# Shaping a nanobody against acyl carrier protein

The target is a bacterial acyl carrier protein.

Target sequence: MSRDDLIQKLIELASKRFERPAAELAPDADFFEKLGIDSFQAMELMTDLEEEFDIEIPDYELQGVNTFTKLAEVIEPRL

Starting nanobody, numbered sequentially along the chain: EVQLVESGGGLVQAGGSLRLSCAASGSISGIIEMGWYRQAPGKQRVVVASILSDGITKYSNSVKGRFTISRDNAKNTVYLQMNSLKPEDTAVYYCWLALSYHNMYWGQGTQVTVSS

A model of the two together, with the target as the first chain:
């Protein structure tokens, strides 16, 4: 799956989890400052994506991950 | 740089209680959110609870009414009071904190084991 396809899949998962239109979830927008997603919601999303892709993401790799584009960069090597 | 140290885990019988603590140290300029997640062997991580700097709390449905999160801002410490414990609560419990949108830190975890 391409990087862009992965980013779109992550946005769709987040759209479903947060009940927000996918169009509001810009790939390079900061989760917390721009999109209003808090840490609890971000951790819920991490659980959803680990289940969806059947992967485990170490906590230290999530340091500084605050956009869907950056999240895709962490996930892609584990697919 | 921030370090998180969890404590208070252990072995307890079903129906019992434990209180977890997580103390933050290092270069702390304000904590906007602290929380707990847990992970049992072979299972996905599950968010348990969080608390914002203004005191607003959130809980997963599986722990509502049994667990209480609180914080001591003067000590940069978050607590998780766990009551009415069940074998299903057995996991490693990790704390986290957020200083800003890109400054999140995680602890190393504390084992909680609930025997039937």
């Amino acid at each position: 799956m391409s990087r862009d396809d992965l980013i779109q899949k992550l946005i769709e998962l987040a759209s479903k989890r947060f009940e927000r239109p996918a169009a509001e979830l810009a790939p390079d927008a900061d989760f917390f400052e721009k999109l209003g997603i808090d840490s609890f919601q971000a951790m819920e999303l991490m659980t959803d994506l680990e289940e969806e892709f059947d992967i485990e993401i170490p906590d230290y790799e999530l340091q500084g991950v605050n956009t869907f584009t950056k999240l895709a960069e962490v996930i892609e090597p584990r697919l | 740089e921030v370090q998180l140290v969890e404590s208070g885990g252990g072995l307890v019988q079903a129906g019992g209680s434990l209180r977890l603590s997580c103390a933050a140290s290092g270069s702390i300029s304000g904590i906007i959110e602290m929380g707990w997640y847990r992970q049992a062997p072979g299972k996905q991580r599950v968010v348990v609870a969080s608390i914002l700097s203004d005191g607003i709390t959130k809980y997963s449905n599986s722990v509502k009414g049994r667990f209480t999160i609180s914080r001591d801002n003067a000590k940069n410490t978050v607590y998780l009071q766990m009551n009415s414990l069940k074998p299903e609560d057995t996991a490693v419990y990790y704390c986290w904190l957020a200083l800003s949108y890109h400054n999140m830190y995680w602890g190393q975890g504390t084992q909680v084991t609930v025997s039937s």

Every structure and every effect on binding here is a computational prediction, and none has been measured.

## CDR2 and the target's Asp38 and Phe40

In the nanobody's CDR2, Ser50 rests against the target's Phe40, while Lys58 touches the same ring and forms a salt bridge with the target's Asp38. Is there any binding benefit from S50I+K58R?

None: the pair is a predicted liability, and the starting design remains the parent, the design each step builds on. The variant has no reliable docked position, so its contacts can't be read. Both side chains grow, which might crowd Phe40, but this step cannot separate their effects.

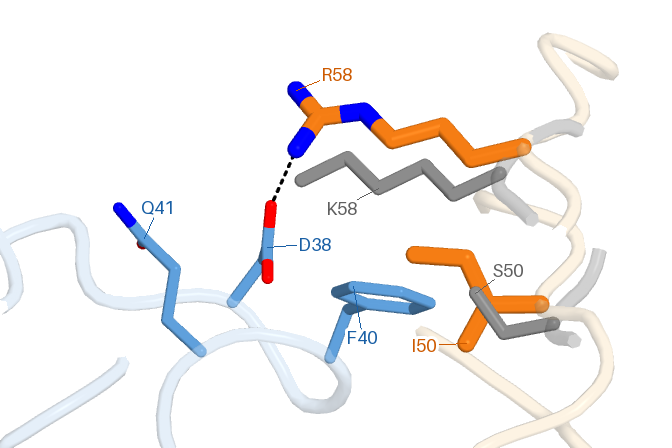
S50I+K58R near the target's Asp38, Phe40 and Gln41, with old side chains in gray, new ones in orange and target residues in blue. Dashes in these pictures mark polar contacts in a single prediction; the text counts only contacts that most of the models share.

Say we engineer in S50I alone, replacing the small hydroxyl side chain beside the target's Phe40. Gain, loss, or no real change?

A predicted loss, so the parent stays. Again the binding mode is uncertain. Isoleucine is usually a good partner for an aromatic ring, but that evidently isn't enough in these surroundings.

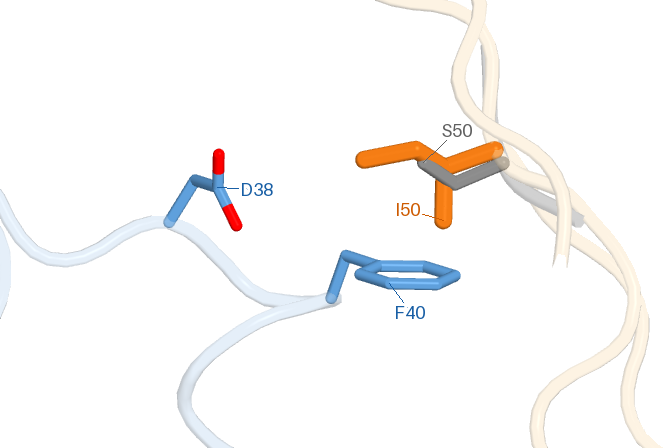
S50I beside the target's Asp38 and Phe40.

The nanobody's Tyr101, in CDR3, lies against the target's Glu33. Does changing it along with both CDR2 neighbors of Phe40, as S50I+K58R+Y101R, weaken or strengthen the grip?

It weakens the modelled grip, and all three mutations are dropped. Arginine could in principle pair with a glutamate, but no dependable complex emerges to show it. Since S50I is unfavorable alone in this parent, the step says little about Arg101.

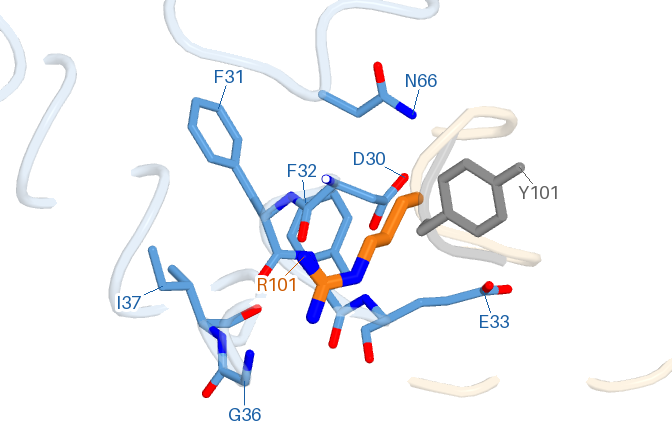
Y101R overlaid on the parent's pose, near target residues including Phe32, Glu33 and Ile37.

## CDR1 and the target's Ser39

The nanobody has a Glu33 of its own, in CDR1. It hydrogen-bonds to the target's Ser39 and to the backbone of Ser39 and Phe40, but sits close to the like charge of Asp38. Does E33Q improve recognition of the target?

No, predicted recognition worsens, and the glutamate stays. The variant doesn't settle into a clear pose. Glutamine keeps the shape and removes the charge, so the carboxylate's strength as a hydrogen-bond acceptor probably outweighs any repulsion from Asp38.

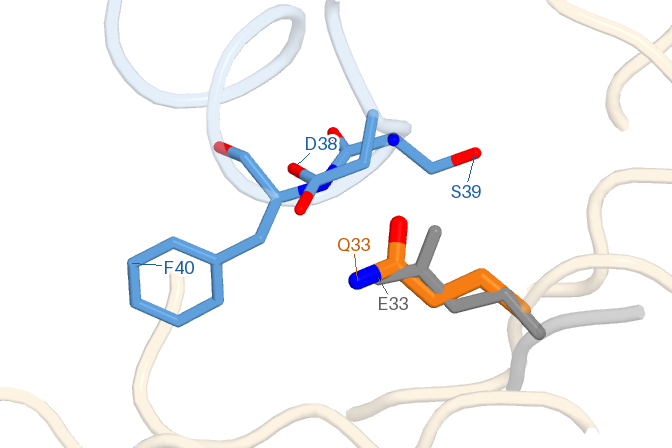
E33Q overlaid on the parent's pose, with the target's Asp38, Ser39 and Phe40.

## CDR3 and its neighbors

Ser100, in the nanobody's CDR3, makes no lasting contact with the target. Is there anything to gain from S100E?

Yes, there is a predicted benefit, and this variant becomes the parent. Glu100 has no steady partner on the target either, but the nanobody's His102 now packs against the target's Phe32. The mutation may shift the loop's preferred shape, though its own contacts don't explain the result.

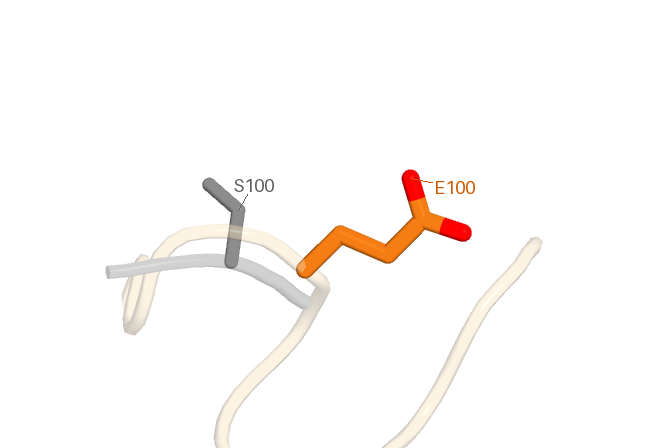
S100E, with no target residue close enough to be drawn.

The nanobody's Leu52, in CDR2, only grazes the target's Asp38, and Tyr105, in CDR3, just brushes Gln63. Suppose we change both, along with Ser50 beside Phe40, making S50T+L52R+Y105R. Does binding rise, fall or hold?

It is predicted to fall sharply, and the parent is unchanged. There is no trustworthy pose to inspect. Adding positive charge against an acidic target sounds attractive, but long arginines also need room, and any of the three mutations could be responsible.

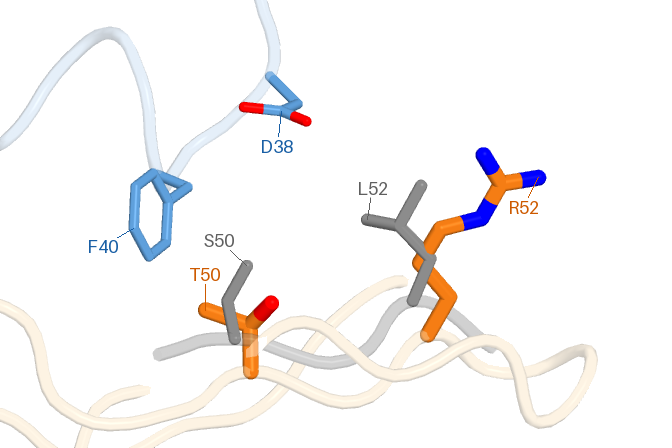
S50T and L52R near the target's Asp38 and Phe40.

Would H102E+Y105V loosen or tighten the hold? The pair replaces the CDR3 histidine that leans on the target's Phe32 and the tyrosine at the edge of Gln63.

The computed hold is far looser, so neither is kept. With no clear docking, the cause is a matter of inference. Glutamate is a poor substitute for a ring against phenylalanine and adds negative charge near an acidic surface, while valine shortens the reach toward Gln63.

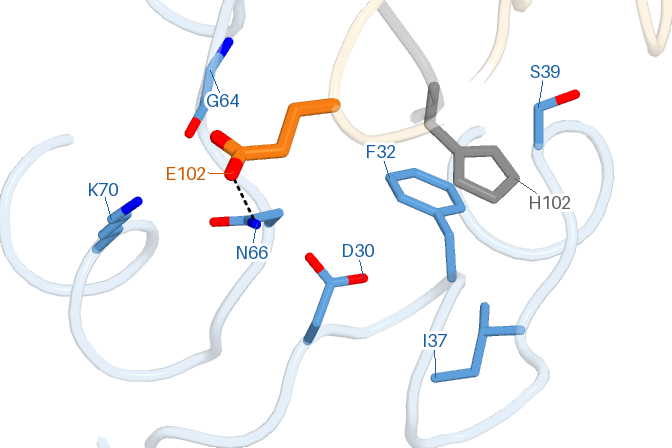
H102E among target residues including Asp30, Phe32 and Asn66.

Trp96, at the base of CDR3, spreads across the target's Ser39, Phe40 and Met43, whereas Tyr105 hardly reaches Gln63. Does the nanobody recognize its target better with W96P+Y105F?

No, recognition is predicted to be much worse, and the pair is discarded. The complex loses its defined arrangement. Proline is the likelier culprit, since it removes a broad packing surface and a backbone NH, while Y105F removes only a hydroxyl. This step doesn't isolate either one, however.

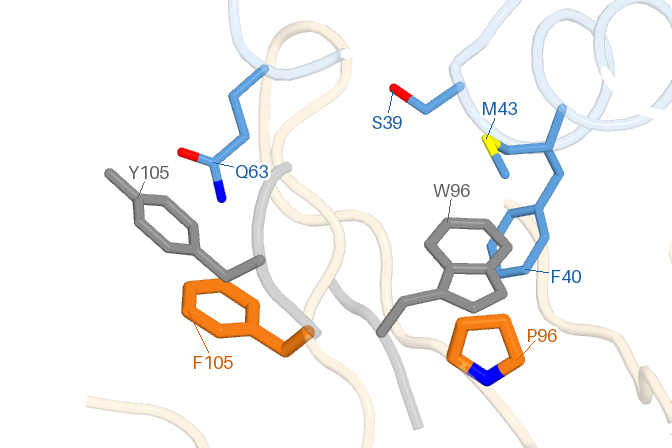
W96P+Y105F with the target's Ser39, Phe40, Met43 and Gln63.

## Around positions 50 and 52

In CDR2, Ser50 still touches the target's Phe40, and Leu52 offers only a glancing hydrocarbon contact to Asp38. Does S50N+L52H bring any benefit?

It does in the prediction, and both mutations enter the parent. Asn50 and His52 each hydrogen-bond to Asp38, with Asn50 keeping the Phe40 contact and His52 also packing against the aspartate. Supplying donors to a carboxylate plausibly explains the gain, though the credit belongs to the pair.

Elsewhere, the nanobody's Gln44 picks up the target's Thr47 and its Lys58 meets Gln41, while its Tyr37 slips off Met43.

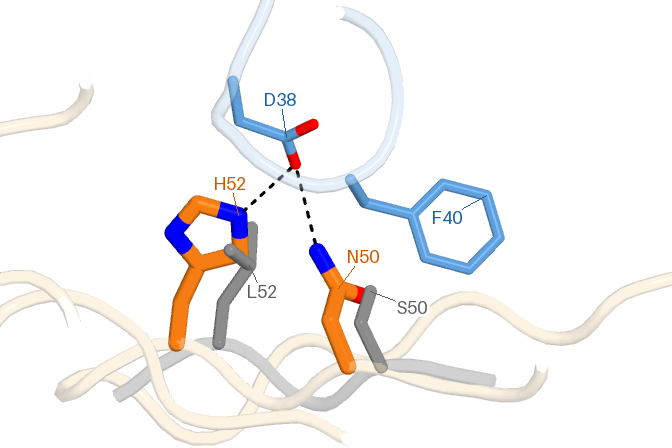
S50N+L52H beside the target's Asp38 and Phe40.

Say we now introduce N50I, replacing the asparagine that bonds to the target's Asp38 and touches Phe40. Gain, loss, or much the same?

A large predicted loss, so Asn50 stays in the parent. No convincing pose is found. Isoleucine cannot donate the hydrogen bond to Asp38, and in this background nothing seems to make up for it.

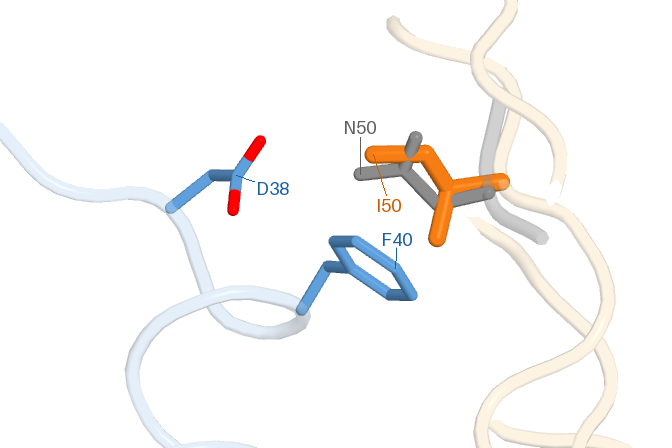
N50I near the target's Asp38 and Phe40.

In the current parent, CDR3's Tyr101 packs on the target's Phe32 and Asp38 and makes a backbone hydrogen bond to Ser39. Tyr105 still skims Gln63, and Asn50 holds Asp38 and Phe40. Is the grip weaker or stronger with N50I+Y101R+Y105F?

The modelled grip is stronger, and all three carry forward. Ile50 packs against Asp38 and Phe40, Phe105 settles onto Gln63, and Arg101 has no steady contact. The nanobody's Trp96 gains a hydrogen bond to Ser39, and its Tyr37 returns to Met43. In exchange, its Glu33 loses its packing on Ser39 and its bond to the Phe40 backbone, and its Gln44 leaves the target's Glu51.

The same isoleucine that was so costly alone is accommodated once CDR3 changes. Perhaps removing Tyr101 from beside Asp38 lets the interface reseat, but the contributions of Y101R and Y105F can't be told apart.

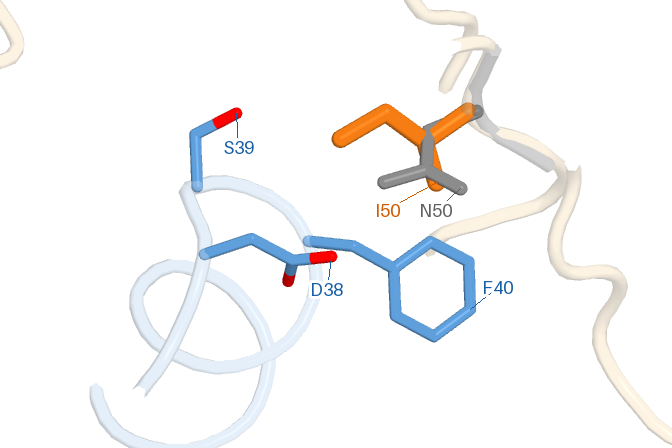
N50I with the target's Asp38, Ser39 and Phe40.

## The target's Asp38 to Gln41 stretch

The nanobody's Glu33 now lies against the target's Asp38, like charge notwithstanding, and hydrogen-bonds to Ser39 and its backbone. Does E33P make for better recognition?

No, computed recognition is far poorer, and the parent stands. The variant has no well-defined placement. Proline removes the charge conflict, but it also gives up the side-chain hydrogen bonds and may distort CDR1. As with glutamine, losing the carboxylate appears to cost more than it saves.

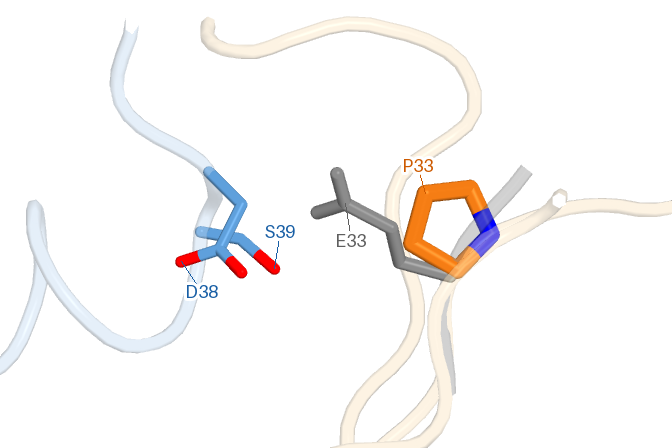
E33P overlaid on the parent's pose, beside the target's Asp38 and Ser39.

In CDR2, Ile50 covers the target's Asp38 and Phe40, while Lys58 forms a salt bridge with Asp38 and a hydrogen bond with Gln41. Any advantage from I50S+K58Y?

None. The pair is predicted to be a serious liability and is set aside. Without a reliable pose, we can only infer that shrinking position 50 leaves a gap, that tyrosine forfeits the salt bridge, or both.

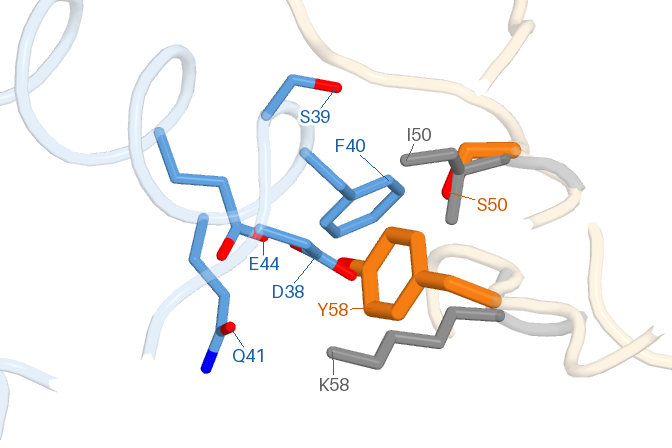
I50S+K58Y overlaid on the parent's pose, near target residues including Asp38, Phe40 and Gln41.

What if we make K58R by itself, changing only the lysine that reaches the target's Asp38 and Gln41? Gain, loss, or neither?

A predicted gain, and this is the new parent. Arg58 keeps the Asp38 salt bridge and packs on Phe40 and Gln41 in place of the Gln41 hydrogen bond. Its flat guanidinium group probably suits a spot that offers both a carboxylate and an aromatic ring.

The nanobody's Arg45 also gains a hydrogen bond to the target's Thr47, and its Glu33 no longer has a close charge conflict with Asp38. The earlier losses involving K58R all included S50I and came in a different background.

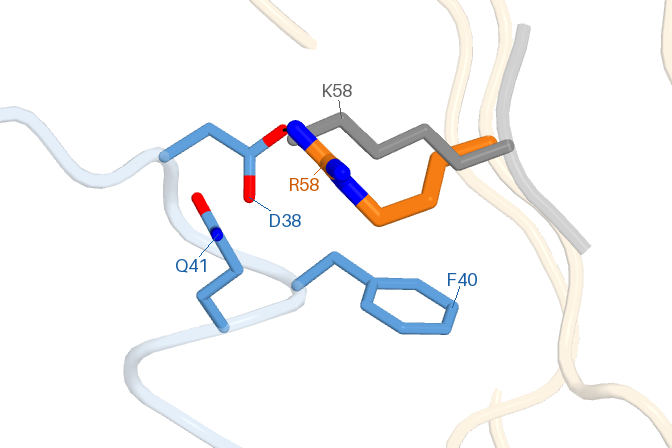
K58R with the target's Asp38, Phe40 and Gln41.

Arg58 now ties together the target's Asp38, Phe40 and Gln41. Would R58Y weaken or strengthen the nanobody's grip?

It weakens the predicted grip greatly, so arginine stays. No clear binding mode survives. Tyrosine could pack against Phe40 but cannot form a salt bridge, which suggests that positive charge is central here. It also shows that Tyr58 is unfavorable even with Ile50 in place.

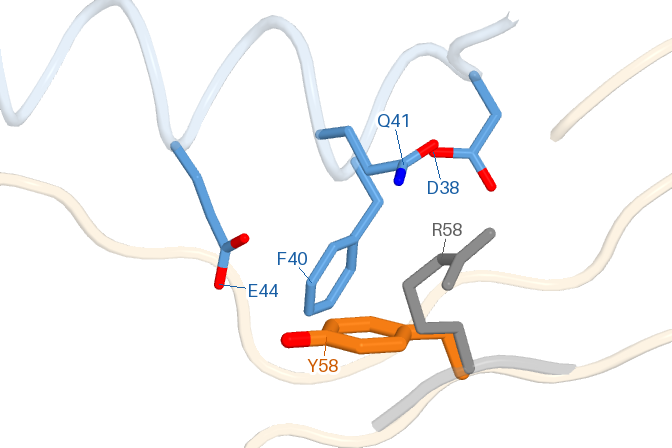
R58Y overlaid on the parent's pose, with the target's Asp38, Phe40, Gln41 and Glu44.

Does E33Y+R58E+F105S improve recognition? It replaces the nanobody's glutamate bonded to the target's Ser39, its arginine paired with Asp38 and its phenylalanine resting on Gln63.

No, recognition is predicted to drop steeply, and none of these is kept. The variant yields no dependable complex. Each mutation removes a side chain in contact with the target, and Glu58 would put a negative charge beside Asp38, but their shares of the loss are unknown.

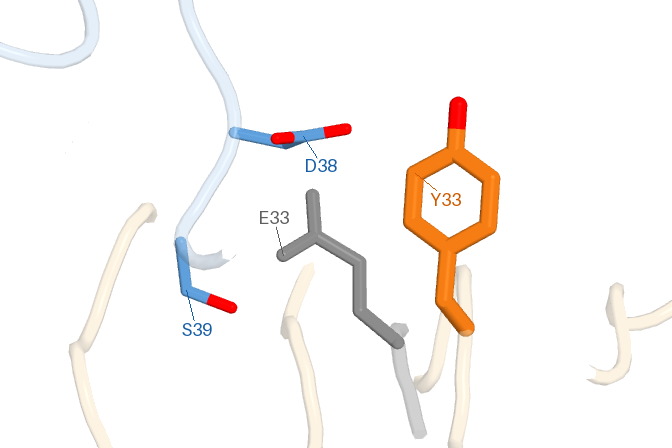
E33Y beside the target's Asp38 and Ser39.

## What this target asks of a binder

The best design is the parent that emerged from K58R, carrying S50I+L52H+K58R+S100E+Y101R+Y105F relative to the start. It is predicted to bind far better than the starting nanobody, and its interface is modelled with confidence.

Final sequence: EVQLVESGGGLVQAGGSLRLSCAASGSISGIIEMGWYRQAPGKQRVVVAIIHSDGITRYSNSVKGRFTISRDNAKNTVYLQMNSLKPEDTAVYYCWLALERHNMFWGQGTQVTVSS

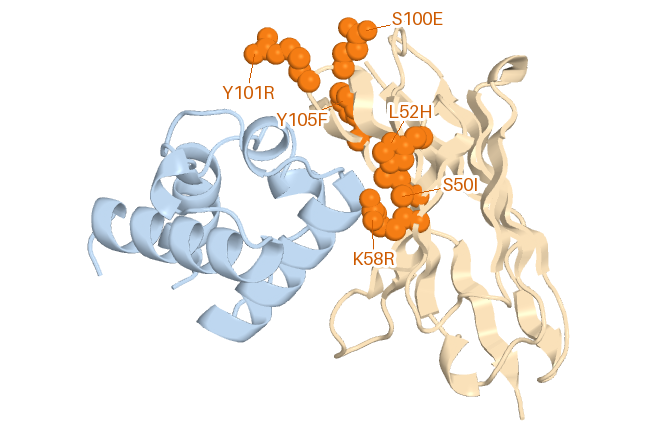
The whole final complex, with the target in pale blue, the nanobody in pale orange and side chains that differ from the start as orange spheres.

The predictions favor a binder organized around the target's Asp38, Ser39 and Phe40. Asp38 is best met by a positive charge at nanobody position 58, with arginine preferred, and by a hydrogen-bonding side chain such as His52. Ser39 suits the carboxylate of the nanobody's Glu33. Phe40 and nearby Met43 take hydrophobic cover from the nanobody's Val47 and Trp96, with Ile50 adding to it at Phe40.

Around that center, the favored design sets the rings of His102 and Phe105 against the target's Phe32 and Gln63. Glu100 seems to help indirectly. The nanobody's Tyr37, Gln44, Arg45 and Trp106 extend the interface over the target's Thr47, Glu50 and Asp59 to Gln63, though none of them was varied.

The predictions argue against replacing the nanobody's Glu33 or giving up the positive charge at 58 and, less cleanly, against proline at 96 or glutamate at 102. They also warn against judging position 50 in isolation: isoleucine is favored there only in designs that also carry Arg101 and Phe105.